User: The target is YukD, a ubiquitin-like protein from Bacillales. The site mixes acids, bases, aromatic rings and exposed loop backbone in one patch. What does that ask of an antibody?

Target: MYIEVTVDLSHYDAEEFDLRLSDFHSIKKMIDIAWQARSISERQREGHWVRVVNKQTAFPGYLTLAECGITTGDRLEIL

Starting antibody Fv, HC then LC: VH: QVQLLESGAVLARPGTSVKISCKASGFSIYNNITHWVKQRPGQGLEWIGGNLPIRRLQMYDPKFQGRVTITADTSTSTVFMELSSLRSEDTAVYYCAREVLEHLAYWGQGTLVTVSS VL: DIQMTQSPSSLSASVGDRVTITCKASQDIDGVLSWYQQKPEKAPKSLIYYASRLEDGVPSRFSGSGSGTDYTLTISSLQPEDFATYYCLQMDSRPPTFGGGTKVEIK

This is the structural model for those sequences.
């Protein structure tokens, strides 16, 4: 299923943006897309963690967006 | 203190099922991933599956898909692994483990399951 | 599935020796690699996570390094209590997979 999320890149001093993608992707894959979209040169931090800000939960990079219950309208802080 | 206490050793016949338990203390199984790991006598470690109750998520290695069921009872802080259609190669020690920061930081003492005719 | 090739499968060493154990992943695992020690009849014990971070209570003679596909566990000066089997684990992608193990024996 395609979803649309806000990707918060403030820990990497990059502008946030809205991203539309399949929820079959892993969190790690979503972070890779964000790195490419913002041309971030800083290394991703270990484990590729995301905090779902509006739900106050955090998940590691090997889980899929669907498995974490991430859906349209969620705000994802890349840790 | 974090502890994982597994149920006692089991002797089972081929074709039957076994359900082993892993009682957790010192942390919540609800928002933590509990894994199960197999070790045959004299052999290495093999991942079976994992469970994250808050997401109602069960993960299984395809090699065990259809024969393994991992469940949790958060009211008793206990995770279960049920293995059905037992075979001789299922004779092994079965460990539960708690994931922290993408590694298995805490382990149960192991449950020996012996499958014999 | 990511295959973890651990080498050597066994080694003999003396107290005080420097011991190096390697794990090679079949694809980049981005540093999501952990090391475990297992003694006979005992559960594994976590030593190292995220390739190089030392678990609480683990002696500083243990260290881990590596990136991409190649990772090492080093014991700088082997002690009598370090004779055990060592395993790596990748948790970068599913399924999590262990290396085949390295048995460290007294010479």
């Amino acid at each position: 299923m395609y979803i649309e999320v806000t990707v918060d890149l403030s820990h990497y001093d990059a502008e946030e943006f809205d991203l539309r993608l399949s929820d079959f992707h892993s969190i790690k894959k979503m972070i890779d897309i964000a790195w490419q979209a913002r041309s971030i040169s800083e290394r991703q931090r270990e484990g590729h963690w995301v905090r779902v800000v509006n739900k106050q939960t955090a998940f590691p990079g090997y889980l899929t967006l669907a498995e974490c219950g991430i859906t349209t309208g969620d705000r994802l802080e890349i840790l | 203190q974090v502890q994982l206490l597994e149920s006692g050793a089991v002797l089972a016949r081929p074709g039957t099922s076994v359900k082993i338990s892993c009682k957790a203390s010192g942390f919540s199984i609800y928002n933590n991933i509990t894994h199960w790991v197999k070790q045959r006598p004299g052999q290495g470690l093999e991942w079976i599956g994992g469970n994250l109750p808050i997401r109602r998520l069960q993960m299984y290695d395809p090699k065990f898909q259809g024969r393994v069921t991992i469940t949790a009872d958060t009211s008793t802080s206990t995770v279960f692994m049920e293995l059905s259609s037992l075979r001789s190669e299922d004779t092994a020690v079965y460990y539960c483990a708690r994931e922290v920061l993408e590694h298995l930081a805490y382990w149960g003492q192991g449950t020996l399951v012996t499958v014999s005719s | 599935d990511i295959q973890m090739t651990q080498s050597p499968s066994s080694l003999s060493a003396s107290v005080g020796d420097r011991v190096t154990i390697t794990c090679k992943a079949s694809q980049d695992i981005d540093g999501v690699l952990s090391w475990y020690q297992q003694k006979p009849e005992k559960a594994p014990k976590s030593l190292i996570y995220y390739a190089s971070r030392l678990e609480d209570g683990v002696p500083s003679r243990f260290s881990g390094s590596g990136s991409g596909t190649d990772y090492t566990l080093t014991i700088s000066s082997l002690q009598p209590e370090d004779f055990a089997t060592y395993y790596c684990l990748q948790m970068d992608s599913r399924p999590p997979t262990f290396g085949g193990g390295t048995k460290v024996e007294i010479k």

Advisor: It asks for opposite charges, greasy contacts and hydrogen bonds all at once, each in the right place. Target Lys28 wants an acid nearby, while Glu46 and Glu67 favor bases. Trp49, Phe59 and Tyr62 offer surfaces to pack on, and the loop backbone needs hydrogen-bonding partners. Both the structures and the binding outcomes discussed here are computed estimates; nothing has been measured. Residues are numbered sequentially along each chain, and the starting antibody is the first template.

User: Take HC glutamate 99 to threonine, in CDR-H3. What happens?

Advisor: The modelled interaction gets much weaker, so the template stays. Glu99 packs on target Tyr62 and hydrogen-bonds to it. The threonine variant has no reliably predicted placement, so its contacts can't be read. Threonine is polar too, but shorter, and probably can't replace glutamate's reach.

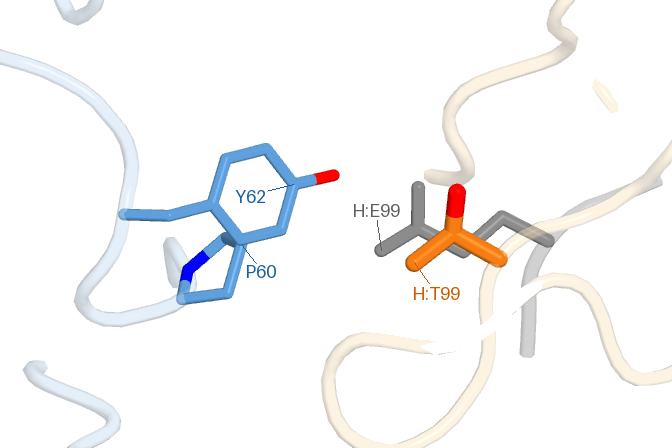
HC glutamate 99 to threonine beside target Pro60 and Tyr62, with the old side chain gray, the new one orange and the target blue. Each close-up shows one of several predicted models, with close polar atoms joined by dashes; the text follows the consensus of the predictions, so the two can differ.

User: The next trial pairs HC arginine 55 to tyrosine, in CDR-H2, with LC aspartate 30 to histidine, in CDR-L1.

Advisor: Together they are predicted to weaken binding severely, and neither is kept. Arg55 packs on target Phe59 and Cys68 and hydrogen-bonds to the backbone of Glu67 and Cys68. Asp30 forms a salt bridge with target Lys28 and a hydrogen bond with His48. The model gives no dependable position for either replacement. Losing the acid opposite Lys28 may contribute, but the trial can't divide the blame.

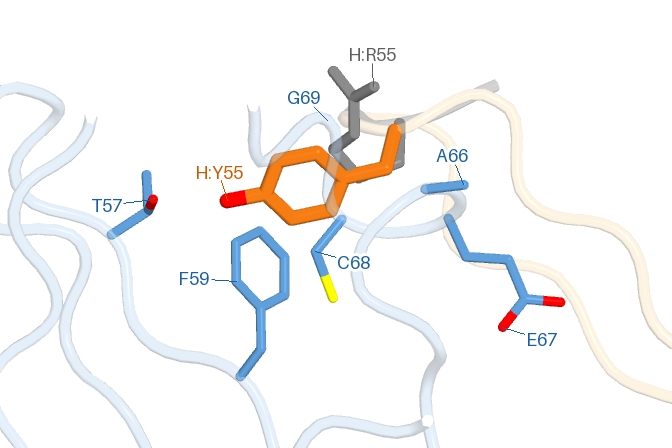
HC arginine 55 to tyrosine, laid onto the earlier pose, near target Thr57, Phe59, Ala66, Glu67, Cys68 and Gly69.

User: And LC arginine 53 to alanine, in CDR-L2, with LC aspartate 92 to glutamine, in CDR-L3?

Advisor: Another large predicted loss, and the template is unchanged. Arg53 makes a salt bridge with target Glu46, and Asp92 makes one with Lys28. Both replacements are uncharged, so neither can form such a bridge, which likely matters. How much each edit costs is unknown, and the variant's own contacts are too uncertain to describe.

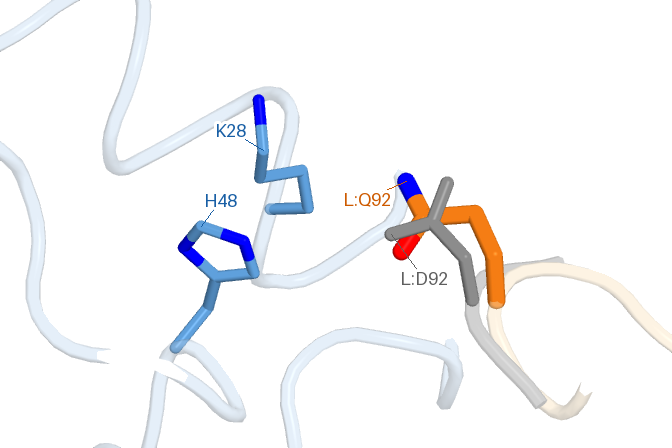
LC aspartate 92 to glutamine near target Lys28 and His48.

User: What about HC leucine 57 to isoleucine, in CDR-H2?

Advisor: Binding is predicted to weaken greatly, and leucine stays. Leu57 packs on target Glu67, while isoleucine's position isn't predicted with confidence. The two side chains are equally greasy and differ mainly in branching, so the listed contacts don't explain so large a drop.

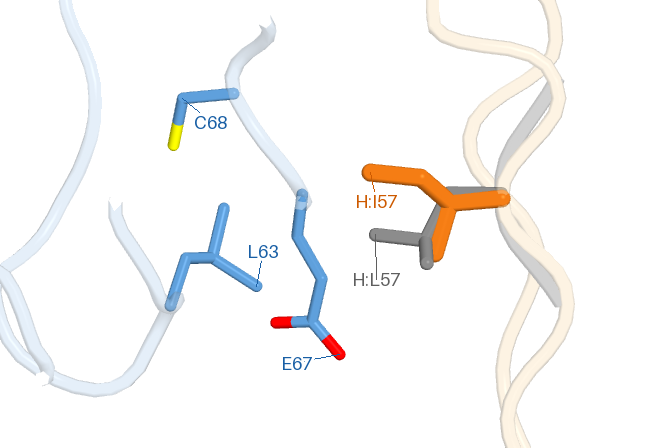
HC leucine 57 to isoleucine, laid onto the earlier pose, near target Leu63, Glu67 and Cys68.

User: Return to HC position 55, now arginine to proline.

Advisor: The modelled interaction becomes far weaker, and arginine remains. Arg55's side chain hydrogen-bonds to the backbone of target Glu67 and Cys68. Proline's can't form hydrogen bonds, a likely part of the cost, although the variant has no trustworthy modelled pose to confirm it.

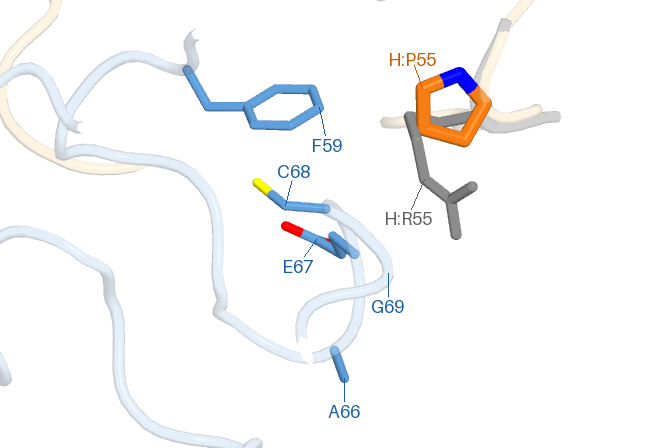
HC arginine 55 to proline, laid onto the earlier pose, near target Phe59, Ala66, Glu67, Cys68 and Gly69.

User: The same position, arginine to asparagine?

Advisor: This too is predicted to weaken binding by a wide margin, so the template holds. Asparagine is polar and could in principle hydrogen-bond to that backbone. The prediction doesn't settle on a pose for it, and the contacts don't say why it fails.

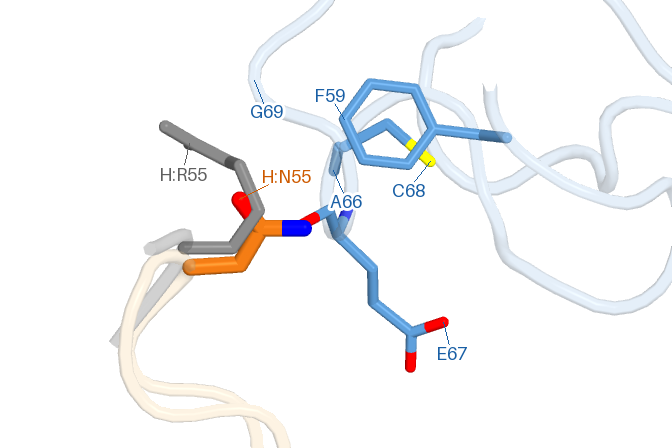
HC arginine 55 to asparagine near target Phe59, Ala66, Glu67, Cys68 and Gly69.

User: Next come LC aspartate 30 to tyrosine and LC aspartate 92 to glutamine, together.

Advisor: The pair makes the modelled interaction much weaker, and both aspartates stay. Each forms a salt bridge with target Lys28, and Asp30 also hydrogen-bonds to His48. The edits remove both negative charges facing that lysine, a plausible cause. Their separate effects remain unknown, as do the variant's contacts.

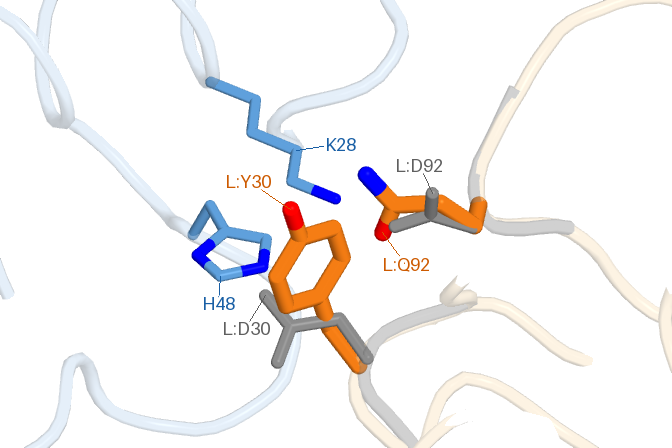
LC aspartate 30 to tyrosine and LC aspartate 92 to glutamine, laid onto the earlier pose, near target Lys28 and His48.

User: Now LC methionine 91 to glutamate, in CDR-L3.

Advisor: Predicted binding falls sharply, so methionine is retained. Met91 packs on target Tyr62. Glutamate puts a charge where a greasy side chain met an aromatic ring, probably a poor exchange here. Its actual placement is unclear in the model.

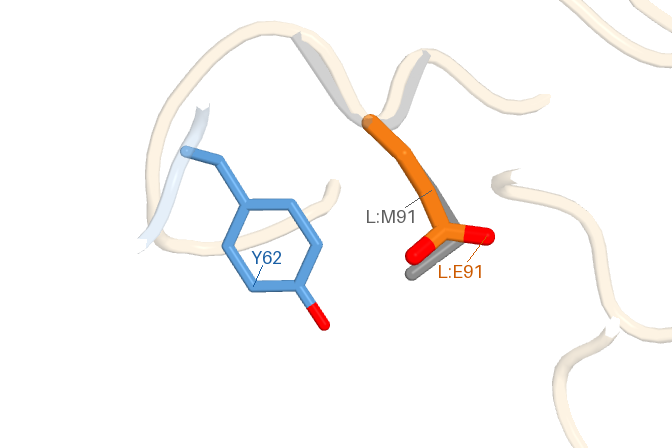
LC methionine 91 to glutamate, laid onto the earlier pose, near target Tyr62.

User: Nearby in CDR-L3, LC proline 96 to histidine?

Advisor: This edit is predicted to strengthen binding, and it joins the template. Pro96 has no steady contact with the target, whereas His96 packs on Tyr62, perhaps favored by its aromatic ring. Elsewhere, HC Ile33 now packs on target Pro60, and HC Glu102 hydrogen-bonds to the backbone of His48 and Gly61.

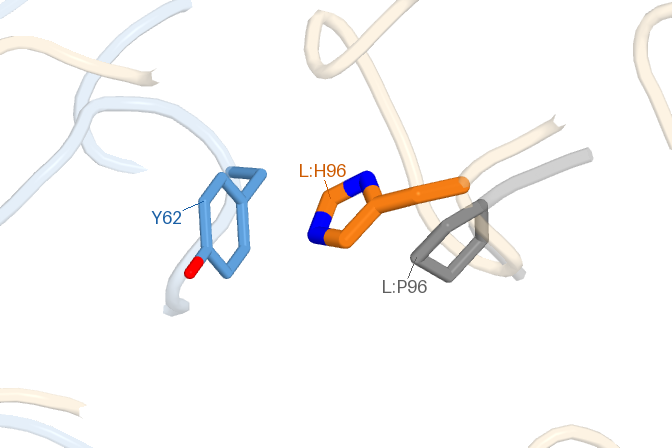
LC proline 96 to histidine near target Tyr62.

User: With His96 in place, try HC leucine 57 to lysine.

Advisor: The modelled interaction weakens drastically, and leucine stays. In this template Leu57 packs on target Leu63 and Glu67. Lysine has the opposite charge to Glu67, but that attraction apparently doesn't make up for the lost leucine. No clear pose emerges for the variant.

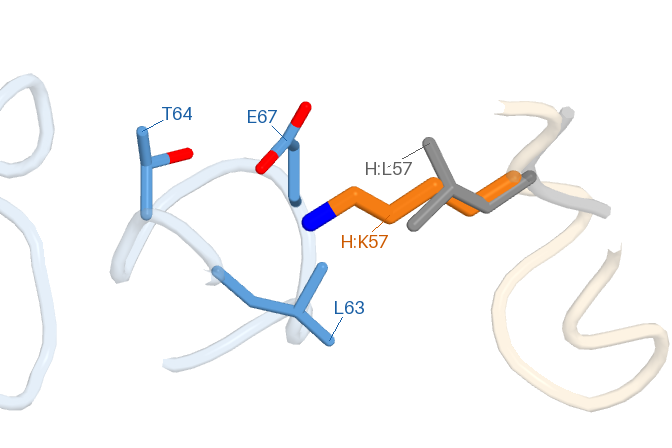
HC leucine 57 to lysine, laid onto the earlier pose, near target Leu63, Thr64 and Glu67.

User: And HC leucine 101 to proline, in CDR-H3?

Advisor: The modelled interaction gets stronger, and proline is carried forward. Leu101 only grazes target Trp49, while Pro101 packs on both Trp49 and Pro60. A compact, nonpolar side chain seems to suit these neighbors. HC Arg55 also gains packing on target Gly69, HC Glu99 on Pro60 and HC Glu102 on His48. LC Asp92 loses its packing on Lys28.

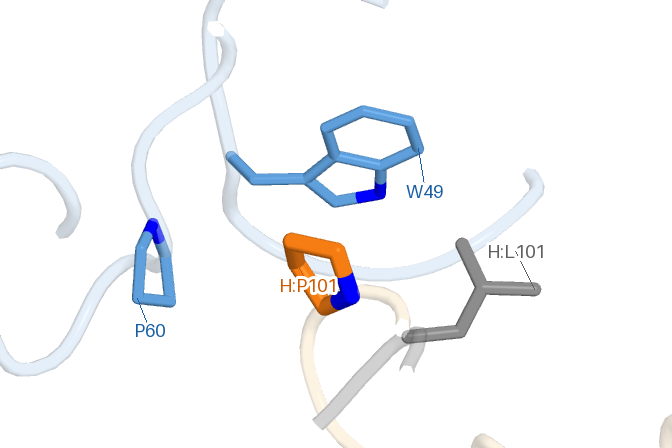
HC leucine 101 to proline near target Trp49 and Pro60.

User: Next is LC glycine 31 to asparagine, in CDR-L1.

Advisor: Predicted binding is essentially unchanged, so the template keeps glycine. Both residues touch target Arg43 only lightly, which fits the flat result. LC Tyr49 loses its packing on target Glu46, with no evident overall penalty.

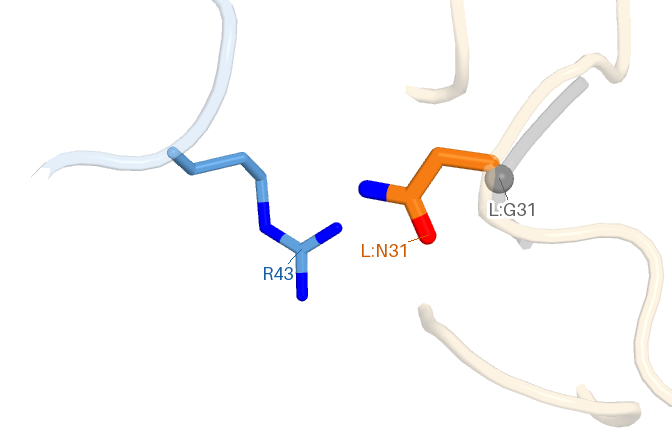
LC glycine 31 to asparagine near target Arg43.

User: Now that same LC glycine 31 to asparagine, together with HC arginine 55 to serine?

Advisor: The pair is predicted to strengthen binding, and both edits enter the template. Ser55 gives up Arg55's packing on target Phe59 and Gly69 but keeps Cys68 and the hydrogen bonds to the backbone of Glu67 and Cys68. HC Asn31 gains a hydrogen bond to the backbone of Gln56 and packing on Thr57, and HC Pro101 adds Ala58. Since the LC edit alone changed little, serine probably matters more, though it wasn't tried alone. Why it succeeds where asparagine failed isn't clear from the contacts, and the templates differed.

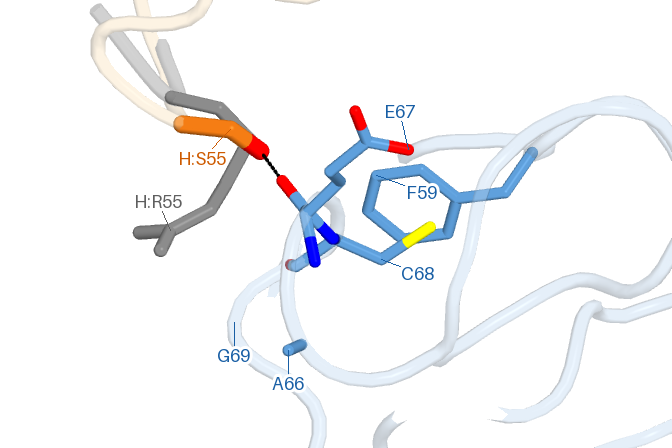
HC arginine 55 to serine near target Phe59, Ala66, Glu67, Cys68 and Gly69.

User: From there, HC serine 55 to leucine?

Advisor: The modelled interaction gets weaker, so serine stays. Leu55 packs on target Phe59 and Cys68 but loses the hydrogen bonds to the backbone, which its nonpolar side chain can't make. HC Asn31 also loses its contacts with Gln56 and Thr57. New packing by HC Glu99 on Trp49, HC Glu102 on Gly47 and LC Tyr50 on Arg43 doesn't compensate.

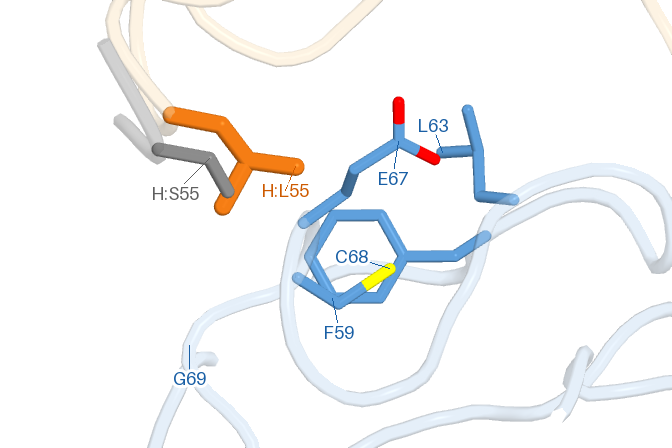
HC serine 55 to leucine near target Phe59, Leu63, Glu67, Cys68 and Gly69.

User: And HC leucine 52 to valine, also in CDR-H2?

Advisor: There is no meaningful predicted change, and the template keeps leucine. Leu52 packs on target Phe59; the smaller valine makes only faint contact with Phe59 and Leu63. Gains and losses elsewhere may balance: HC His35 hydrogen-bonds to Tyr62 and HC Ile54 packs on Thr57 and Phe59, while HC Ser55 loses its hydrogen bond to the backbone of Cys68.

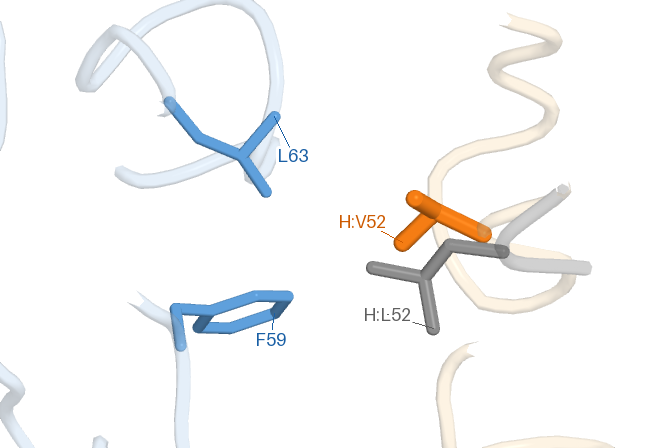
HC leucine 52 to valine near target Phe59 and Leu63.

User: Which design finishes as the best?

Advisor: The one carrying LC His96, HC Pro101, HC Ser55 and LC Asn31. Its modelled interaction is much stronger than the starting antibody's, though whether it really binds is unknown.

Final antibody Fv, HC then LC: VH: QVQLLESGAVLARPGTSVKISCKASGFSIYNNITHWVKQRPGQGLEWIGGNLPISRLQMYDPKFQGRVTITADTSTSTVFMELSSLRSEDTAVYYCAREVPEHLAYWGQGTLVTVSS VL: DIQMTQSPSSLSASVGDRVTITCKASQDIDNVLSWYQQKPEKAPKSLIYYASRLEDGVPSRFSGSGSGTDYTLTISSLQPEDFATYYCLQMDSRPHTFGGGTKVEIK

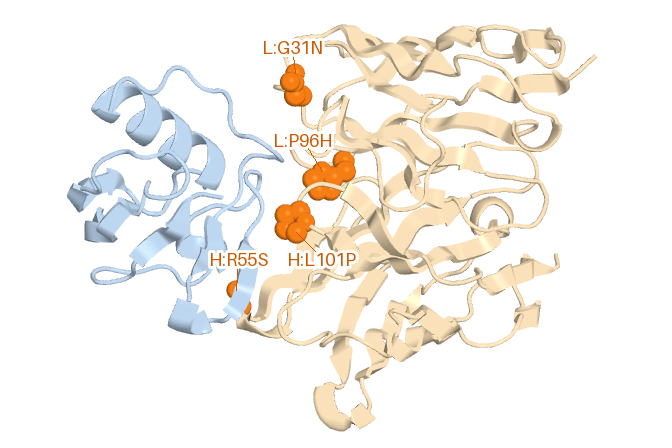
The whole final complex, with the target pale blue, the binder pale orange and the side chains that differ from the start shown as orange spheres.

User: So what does this target want from a binder?

Advisor: Around target Tyr62, the predictions favor HC Glu99 for its hydrogen bond, a greasy residue at LC 91 and an aromatic histidine at LC 96. Beside Trp49 and Pro60, they favor compact proline at HC 101.

At HC 55, they favor a small polar side chain that hydrogen-bonds to the backbone of Glu67 and Cys68. Serine does this; leucine and proline can't, and asparagine's failure warns that polarity alone isn't enough. HC 57 favors leucine specifically, since both isoleucine and lysine fare badly. HC 52 tolerates leucine or valine, and LC 31 accepts glycine or asparagine.

Opposite Lys28, keeping acids at LC 30 and LC 92 looks prudent, as does keeping a base at LC 53 near Glu46. Those positions were changed only in combinations, so their individual importance is unproven. The main things to avoid are neutralizing the acids that face Lys28, placing a charge at LC 91, and giving up hydrogen bonds to the backbone for extra greasy contact at HC 55.